# Nanobody mutations at the interface with a Saccharopolyspora carrier domain-containing protein

Target, a carrier domain-containing protein from Saccharopolyspora: MTEDLESVLLALWRETLSHDDLDADSNFFVHGGHSLLGLVMLERVQELTGADLPLADLFECPTPARLGERVRAATADDPAPAPDSPC

Starting nanobody, numbered sequentially along the chain: QVQLVESGGGLVQAGASLRLSCAASGSIKYFKIYTMGWYRQAPGKQRELVAAIRSRDGSTNYADSVKGRFTISRDRAKNMVYLQMNSLKPEDTAVYYCNFSISTPSVTFDSWGQGTQVTVSS

Co-folded model of the target and the binder:
């Protein structure tokens, strides 16, 4: 039921890293990402979803599938304080 | 996934009105910027845009063939989009599809409903 969000994030991964051969488990930093590119991508995430994720979330959840879990948490109607959940 | 369910189609006489409804559910709750709209496809023809409404500001766009007769609207609380179709003509006969789309320079994603038939007899 969350494949649409994962697909959008994967598209952002591909655009940001200039790679077309990525999937939902591709690590942003293994595939050429760094902090500046991460901040740019997270700004796009905020624009599309409203989720205002710190760069630390991308380090902890560096794949489209895992970051998607953080986006879902950040868009909940009554979000808890910063989640402790691992990625 | 964003799931879209259309309703309100049917068989009517020329000059009549119909109101189509589209209920959106699922992953739509994760997105702030998107477009919803209605497309139609008559037998043997390409699917064409009828009307669209943007999430951000509610701005609308219409095909020339329906301007002045059709109105798209939304209920943001219920994630509903409507198409009011007035002064229907036989040329409006088609399957009408609800669409959800995200299109930016870097991202293109579409979801479609199953469609609802509108038939306008003369």
């Amino acid at each position: 039921m969350t494949e649409d969000l994962e697909s959008v994030l994967l598209a952002l991964w591909r655009e940001t890293l200039s790679h077309d051969d990525l999937d939902a488990d591709s690590n942003f930093f293994v595939h050429g990402g760094h902090s500046l590119l991460g901040l740019v991508m997270l700004e796009r995430v905020q624009e599309l979803t409203g989720a205002d994720l710190p760069l630390a979330d991308l380090f902890e959840c560096p794949t489209p599938a895992r970051l998607g879990e953080r986006v879902r948490a950040a868009t909940a109607d009554d979000p808890a304080p910063a989640p402790d959940s691992p990625c | 996934q964003v799931q879209l369910v259309e309703s309100g189609g049917g068989l009517v006489q020329a000059g009549a009105s119909l109101r189509l409804s589209c209920a959106a559910s699922g992953s739509i709750k994760y997105f702030k910027i998107y477009t919803m709209g209605w497309y139609r496809q008559a037998p043997g023809k390409q699917r064409e845009l009828v009307a669209a409404i943007r999430s951000r500001d509610g701005s609308t766009n219409y095909a020339d063939s329906v301007k002045g007769r059709f109105t798209i609207s939304r209920d943001r609380a219920k994630n509903m989009v409507y198409l009011q179709m007035n002064s229907l003509k036989p040329e409006d006969t088609a399957v009408y599809y609800c669409n959800f789309s995200i299109s930016t320079p870097s991202v293109t994603f579409d979801s479609w409903g199953q469609g609802t038939q509108v038939t306008v007899s003369s």

All structures and binding outcomes described here were computed, not measured.

## CDR1 and the base of CDR3

The first variant changed nanobody serine 27 to leucine in CDR1. The serine had hydrogen-bonded to the backbone of target Met1 and rested against Asp4. Predicted affinity was lower than for the starting sequence, which remained the working design. No reliable binding pose emerged, but a greasy side chain may be poorly suited to this polar spot.

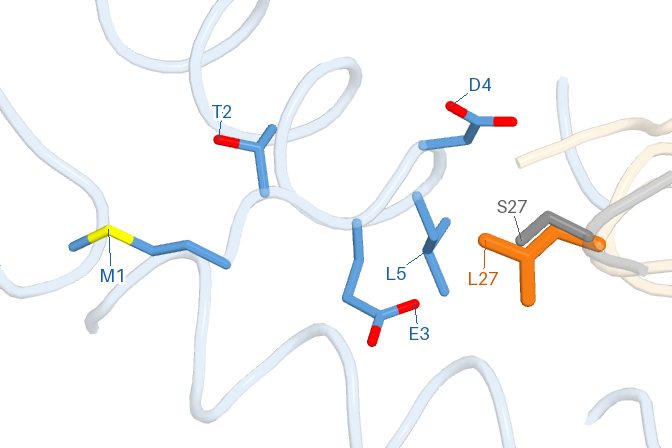
Serine 27 to leucine near target Met1 and Asp4, with the old side chain in gray, the new one in orange and target residues in blue. Only one of the repeated predictions is pictured each time, with dashes for its possible hydrogen bonds; the discussion ignores those that don't recur across predictions.

Mutating serine 111 to glycine altered a CDR3 residue with no consistent target contact. Predicted affinity was essentially unchanged, and the mutation was not kept. Glycine also stayed clear of the target, suggesting that this side chain contributed little.

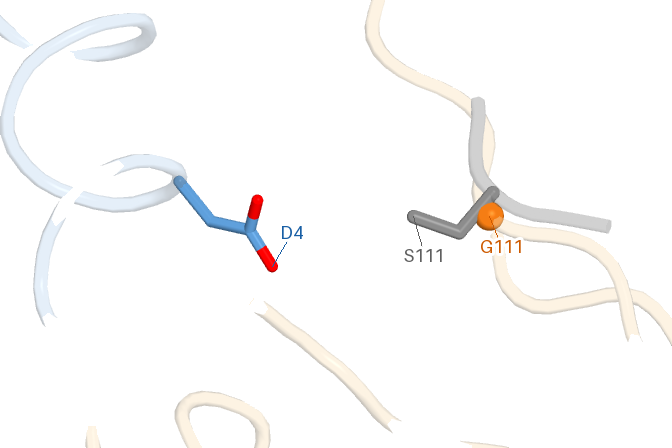
Serine 111 to glycine, shown with target Asp4.

The next variant took lysine 32 to arginine in CDR1. The lysine had formed a backbone-to-backbone hydrogen bond with target Leu48 and lain against Thr49 and Gly50. Predicted affinity stayed level, so lysine remained. Arginine kept the Leu48 bond and Thr49 contact and added hydrogen bonds to the backbone of target Gln46 and Glu47. Losses may have offset these gains: the Gly50 contact disappeared, as did nanobody Gln1's contact with target Asp4 and Ser27's bond to Met1.

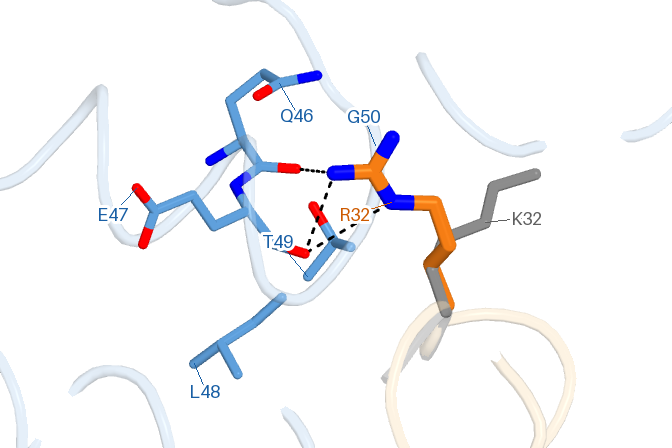
Lysine 32 to arginine beside target residues Gln46 through Gly50.

Changing serine 27 to tryptophan replaced the small residue touching target Met1 and Asp4 with a large aromatic one. This was expected to reduce affinity and was discarded. The complex could not be modelled with confidence; as with leucine, hydrophobic bulk may have been hard to accommodate.

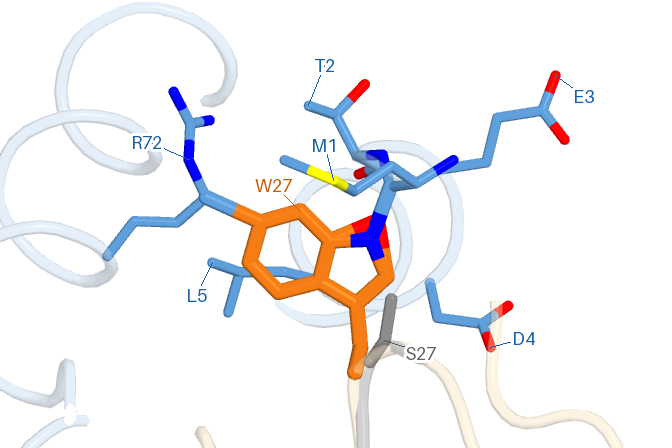
Serine 27 to tryptophan near target Met1 through Leu5 and Arg72.

Another CDR1 mutation, phenylalanine 31 to proline, removed a ring that had nestled against target Asp4, Leu5 and Val8. Predicted affinity fell, and phenylalanine was retained. Without a dependable pose the cause was uncertain, since proline could have both uncovered a hydrophobic patch on the target helix and distorted the nanobody loop.

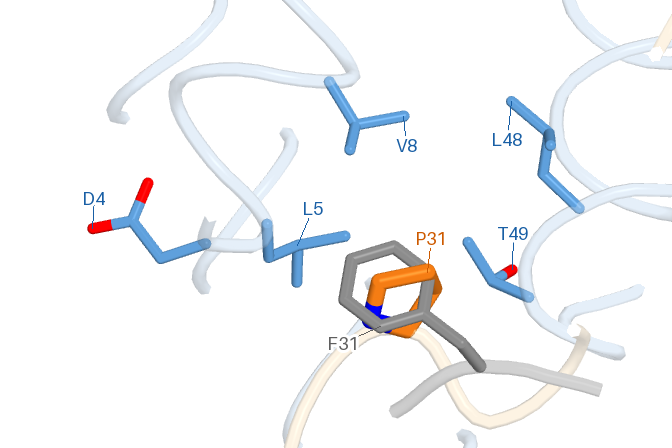
Phenylalanine 31 to proline, with target Asp4, Leu5, Val8, Leu48 and Thr49.

Mutating serine 27 to glycine removed the side chain beside target Met1 and Asp4 altogether. Predicted affinity was comparable to that of the working design, which stayed in place. Glycine made no lasting target contact, implying that the serine's interactions were dispensable.

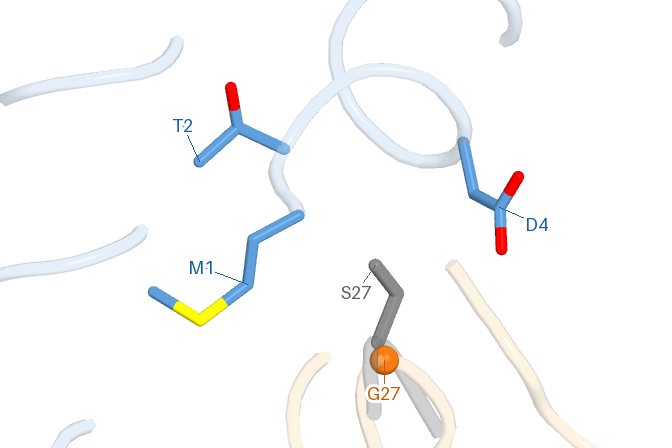
Serine 27 to glycine near target Met1, Thr2 and Asp4.

The mutation of tyrosine 30 to glutamine replaced a CDR1 ring that had leaned on target Leu5 and Arg72. The variant had lower predicted affinity and was dropped. Its pose was unresolved, but a flexible polar side chain plausibly could not replace the ring's broad packing surface.

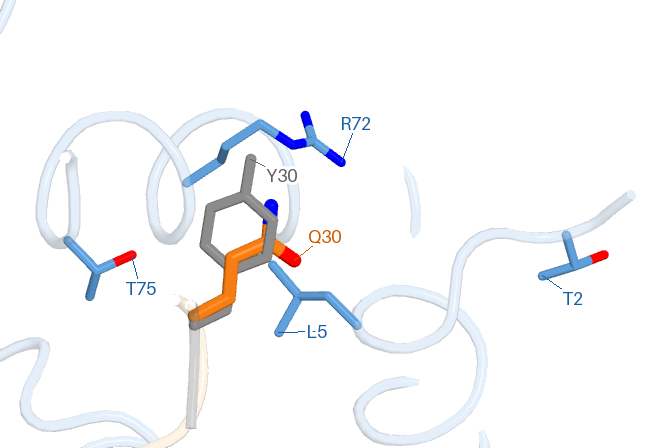
Tyrosine 30 to glutamine among target Thr2, Leu5, Arg72 and Thr75.

## The CDR3 loop and the edge of CDR1

In CDR3, the mutation of serine 106 to glycine removed a side chain that had touched and hydrogen-bonded to target Glu15. It was expected to enhance affinity, and this variant became the working design. Glycine only grazed target Ala11 and Glu15, but nanobody Thr104 and the backbone of Pro105 both gained hydrogen bonds to target Arg44. Nanobody Ser27 lost its bond to Met1. Glycine's small size and backbone freedom probably let the loop settle against Arg44, outweighing the lost bonds.

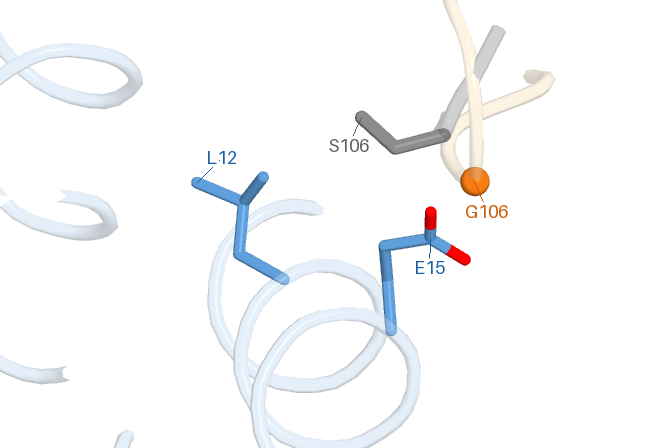
Serine 106 to glycine beside target Leu12 and Glu15.

Changing lysine 29 to arginine affected a CDR1 residue that had only brushed target Thr75 and Asp77. There was no appreciable shift in predicted affinity, and lysine stayed. Arginine made only a glancing contact with Thr75, consistent with a peripheral position.

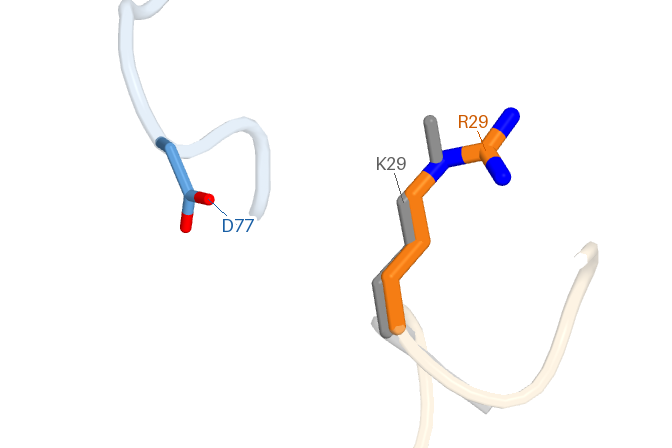
Lysine 29 to arginine, shown with target Asp77.

The mutation of threonine 108 to serine trimmed a CDR3 residue that had no regular contact with the target. Predicted affinity held steady, so the working design was unaltered. Serine was equally detached, and the missing methyl group apparently mattered little.

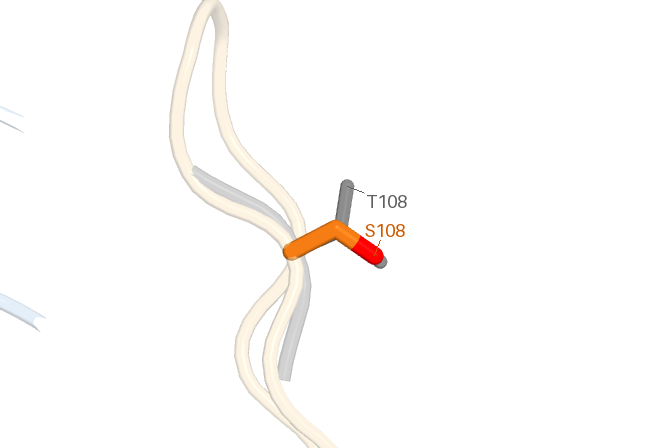
Threonine 108 to serine, with no target residue close enough to be drawn.

## CDR1 along the target helices

The next variant changed lysine 32 to histidine, at the residue that bonded through its backbone to target Leu48 and touched Thr49 and Gly50. Predicted affinity was much lower, and the mutation was rejected. Histidine preserved all of those contacts, although neighboring nanobody Ile33 no longer packed against target Leu48. That loss alone did not clearly explain so large a drop. Since arginine had been tolerated, the position may prefer a long, flexible, positively charged side chain near the end of this target helix.

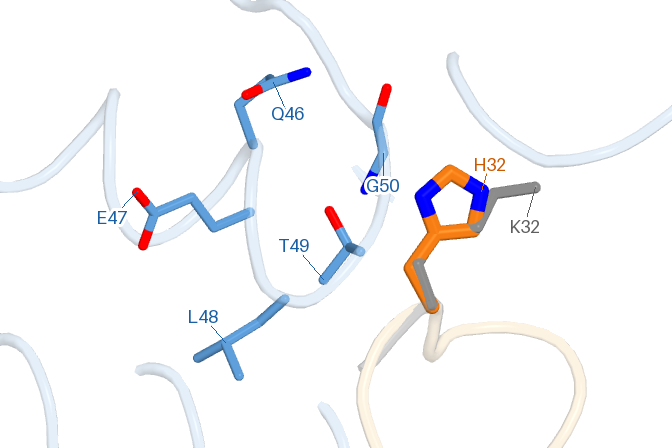
Lysine 32 to histidine beside target residues Gln46 through Gly50.

Mutating serine 27 to glutamine lengthened a residue that, in the working design, rested only on target Asp4. Predicted affinity was similar, and serine was kept. Glutamine touched target Glu3 and Asp4 and hydrogen-bonded to the backbone of Asp4 and Leu5. A longer neutral, polar side chain thus seemed to fit, though its extra contacts brought no evident benefit.

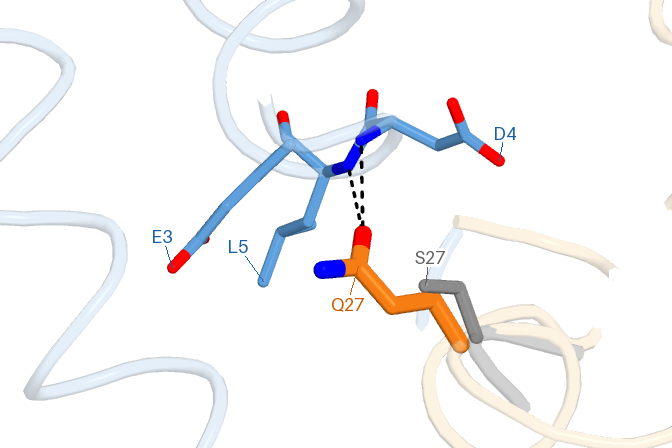
Serine 27 to glutamine next to target Glu3, Asp4 and Leu5.

The mutation of isoleucine 33 to leucine reshaped a CDR1 residue that both packed against target Leu48 and shared a backbone hydrogen bond with it. Predicted affinity was higher, and Leu33 joined Gly106 in the working design. Leucine kept both interactions and also reached target Glu47. Moving the side-chain branch farther from the backbone may have allowed a closer fit against the helix.

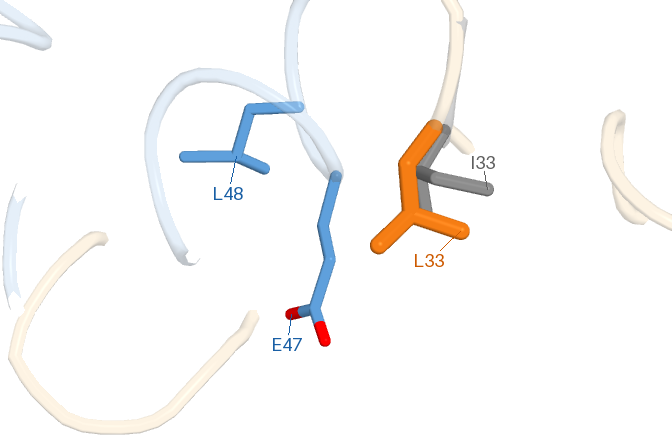
Isoleucine 33 to leucine against target Glu47 and Leu48.

The change of lysine 29 to arginine was repeated on this new background, where the lysine skimmed target Thr75. Again predicted affinity hardly moved, and the mutation was left out. Arginine remained a marginal neighbor of Thr75, while nanobody Gln1 gained a backbone hydrogen bond to target Asp4 without apparent effect.

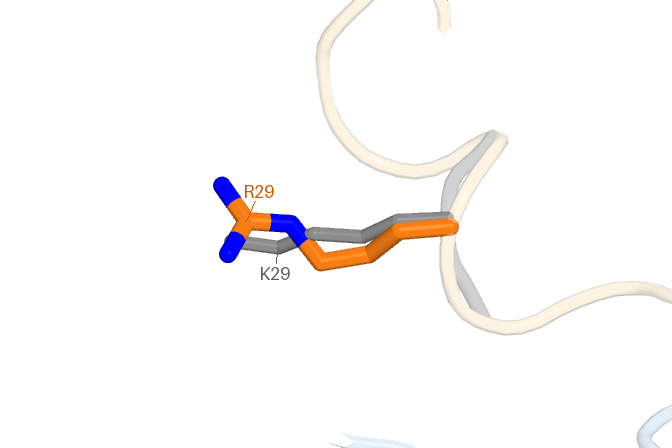
Lysine 29 to arginine, with no target residue within drawing range.

## CDR3 and CDR1 around the target's first helix

Changing glycine 106 to asparagine restored a side chain where the loop had lightly touched target Ala11 and Glu15. This was expected to reduce affinity sharply, so glycine was retained. Asparagine packed against Glu15, but nanobody Thr104 and Pro105 lost their bonds to target Arg44, and Val107 lost contact with target Leu12. Both serine and asparagine therefore appeared to engage Glu15 at the expense of a more favorable loop placement.

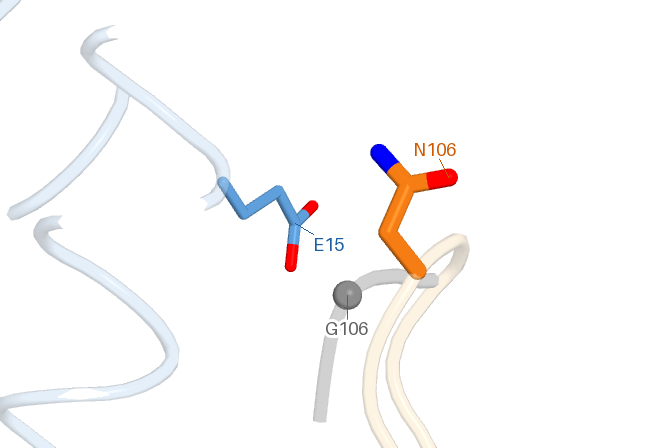
Glycine 106 to asparagine beside target Glu15.

The mutation of tyrosine 30 to phenylalanine removed the hydroxyl from the ring lying on target Leu5 and Arg72. Predicted affinity was about equal, and tyrosine remained. Phenylalanine made the same contacts. Together with the glutamine variant, this suggested that the ring mattered and the hydroxyl did not.

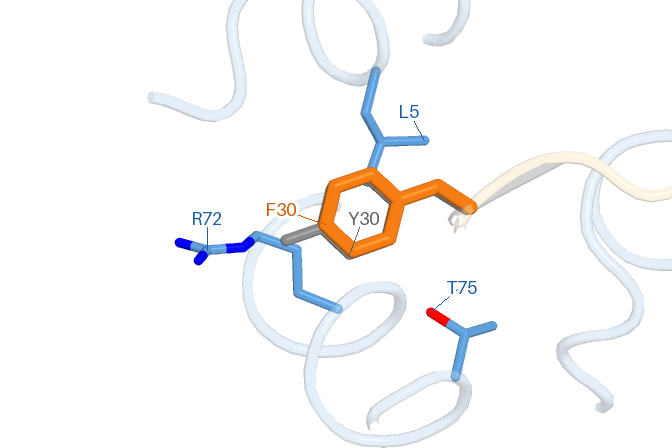
Tyrosine 30 to phenylalanine, with target Leu5, Arg72 and Thr75.

Mutating serine 27 to arginine put a positive charge at the position resting on target Asp4. Predicted affinity dropped steeply, and the variant was set aside. Arginine formed no salt bridge with Asp4 and only grazed target Thr2, while nanobody Phe109 gained a contact with target Val8. The contacts did not account for the size of the decline, but a nearby acidic residue was evidently not enough to make arginine suitable.

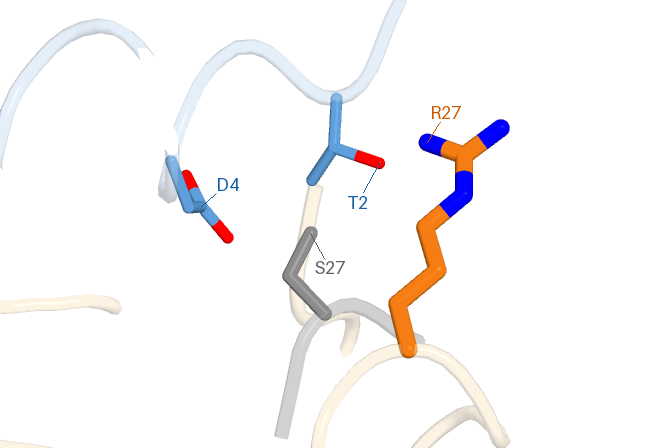
Serine 27 to arginine near target Thr2 and Asp4.

In CDR3, the mutation of phenylalanine 109 to methionine replaced a ring that had pressed against target Asp4. The variant showed higher predicted affinity and was adopted as the working design. Methionine kept the Asp4 contact, and nanobody Gln1 gained a backbone hydrogen bond to the same residue. That bond had also appeared without benefit in an Arg29 variant, so an easier fit of the slimmer, flexible side chain may have mattered more.

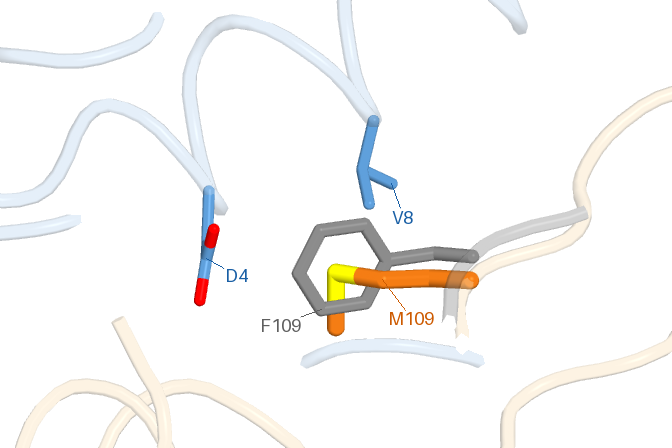
Phenylalanine 109 to methionine beside target Asp4 and Val8.

The mutation of lysine 29 to arginine was then made on the Met109 background, where the lysine had no persistent target contact. Predicted affinity was once more little changed, and lysine was kept. Arginine now lay against target Met1, a contact at the chain's end that seemed to add little.

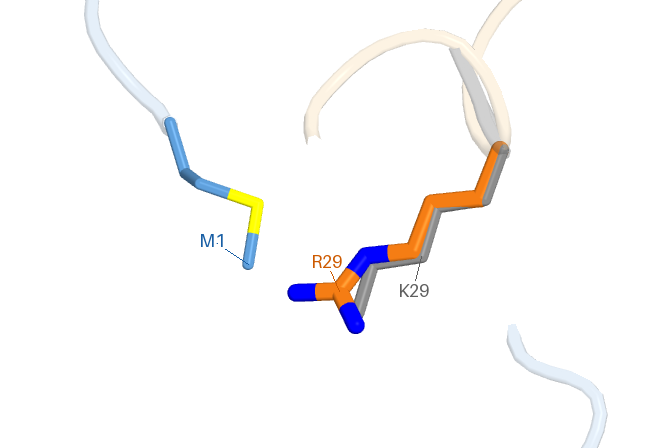
Lysine 29 to arginine next to target Met1.

## The complete interface

The best design combined three mutations: isoleucine 33 to leucine, serine 106 to glycine and phenylalanine 109 to methionine. Its predicted affinity was much higher than that of the starting nanobody, and its interface was modelled with moderate confidence.

Final nanobody: QVQLVESGGGLVQAGASLRLSCAASGSIKYFKLYTMGWYRQAPGKQRELVAAIRSRDGSTNYADSVKGRFTISRDRAKNMVYLQMNSLKPEDTAVYYCNFSISTPGVTMDSWGQGTQVTVSS

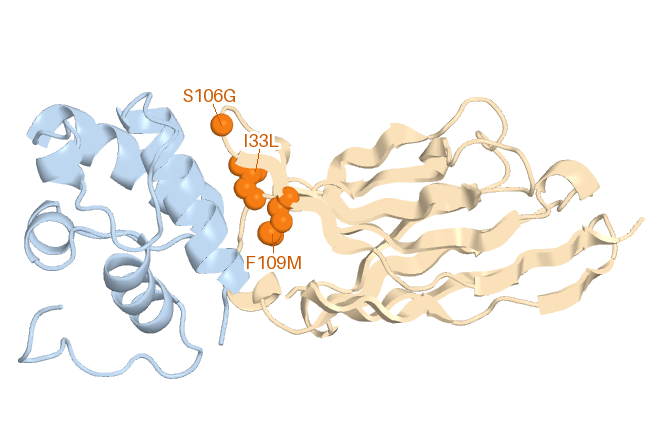
The final complex, with the target in pale blue, the nanobody in pale orange and side chains that differ from the start as orange spheres.

The predictions favored a binder that covered the hydrophobic face of the target's first helix, with nanobody Phe31 on Leu5 and Val8, and Val107 on Val8, Ala11 and Leu12. An aromatic ring at nanobody position 30, against target Arg72, also suited the site. Target Asp4 was a hub, bonding to the backbone of nanobody Gln1 and Val2 and contacting Ser27, Phe31 and position 109, where methionine was preferred to phenylalanine.

Along the helix bearing target Arg44 and Leu48, the models favored backbone hydrogen bonds from nanobody positions 32 and 33 to Leu48, with lysine or arginine at 32 and leucine at 33. Glycine was preferred at 106, apparently because it let nanobody Thr104 and Pro105 bond to Arg44.

Position 27 accepted serine, glycine or glutamine, and the conservative mutations at 29, 108 and 111 made little difference. The predictions argued against leucine, tryptophan or arginine at 27, glutamine at 30, proline at 31, histidine at 32, and a side chain at 106 that engaged target Glu15 at the cost of the Arg44 bonds.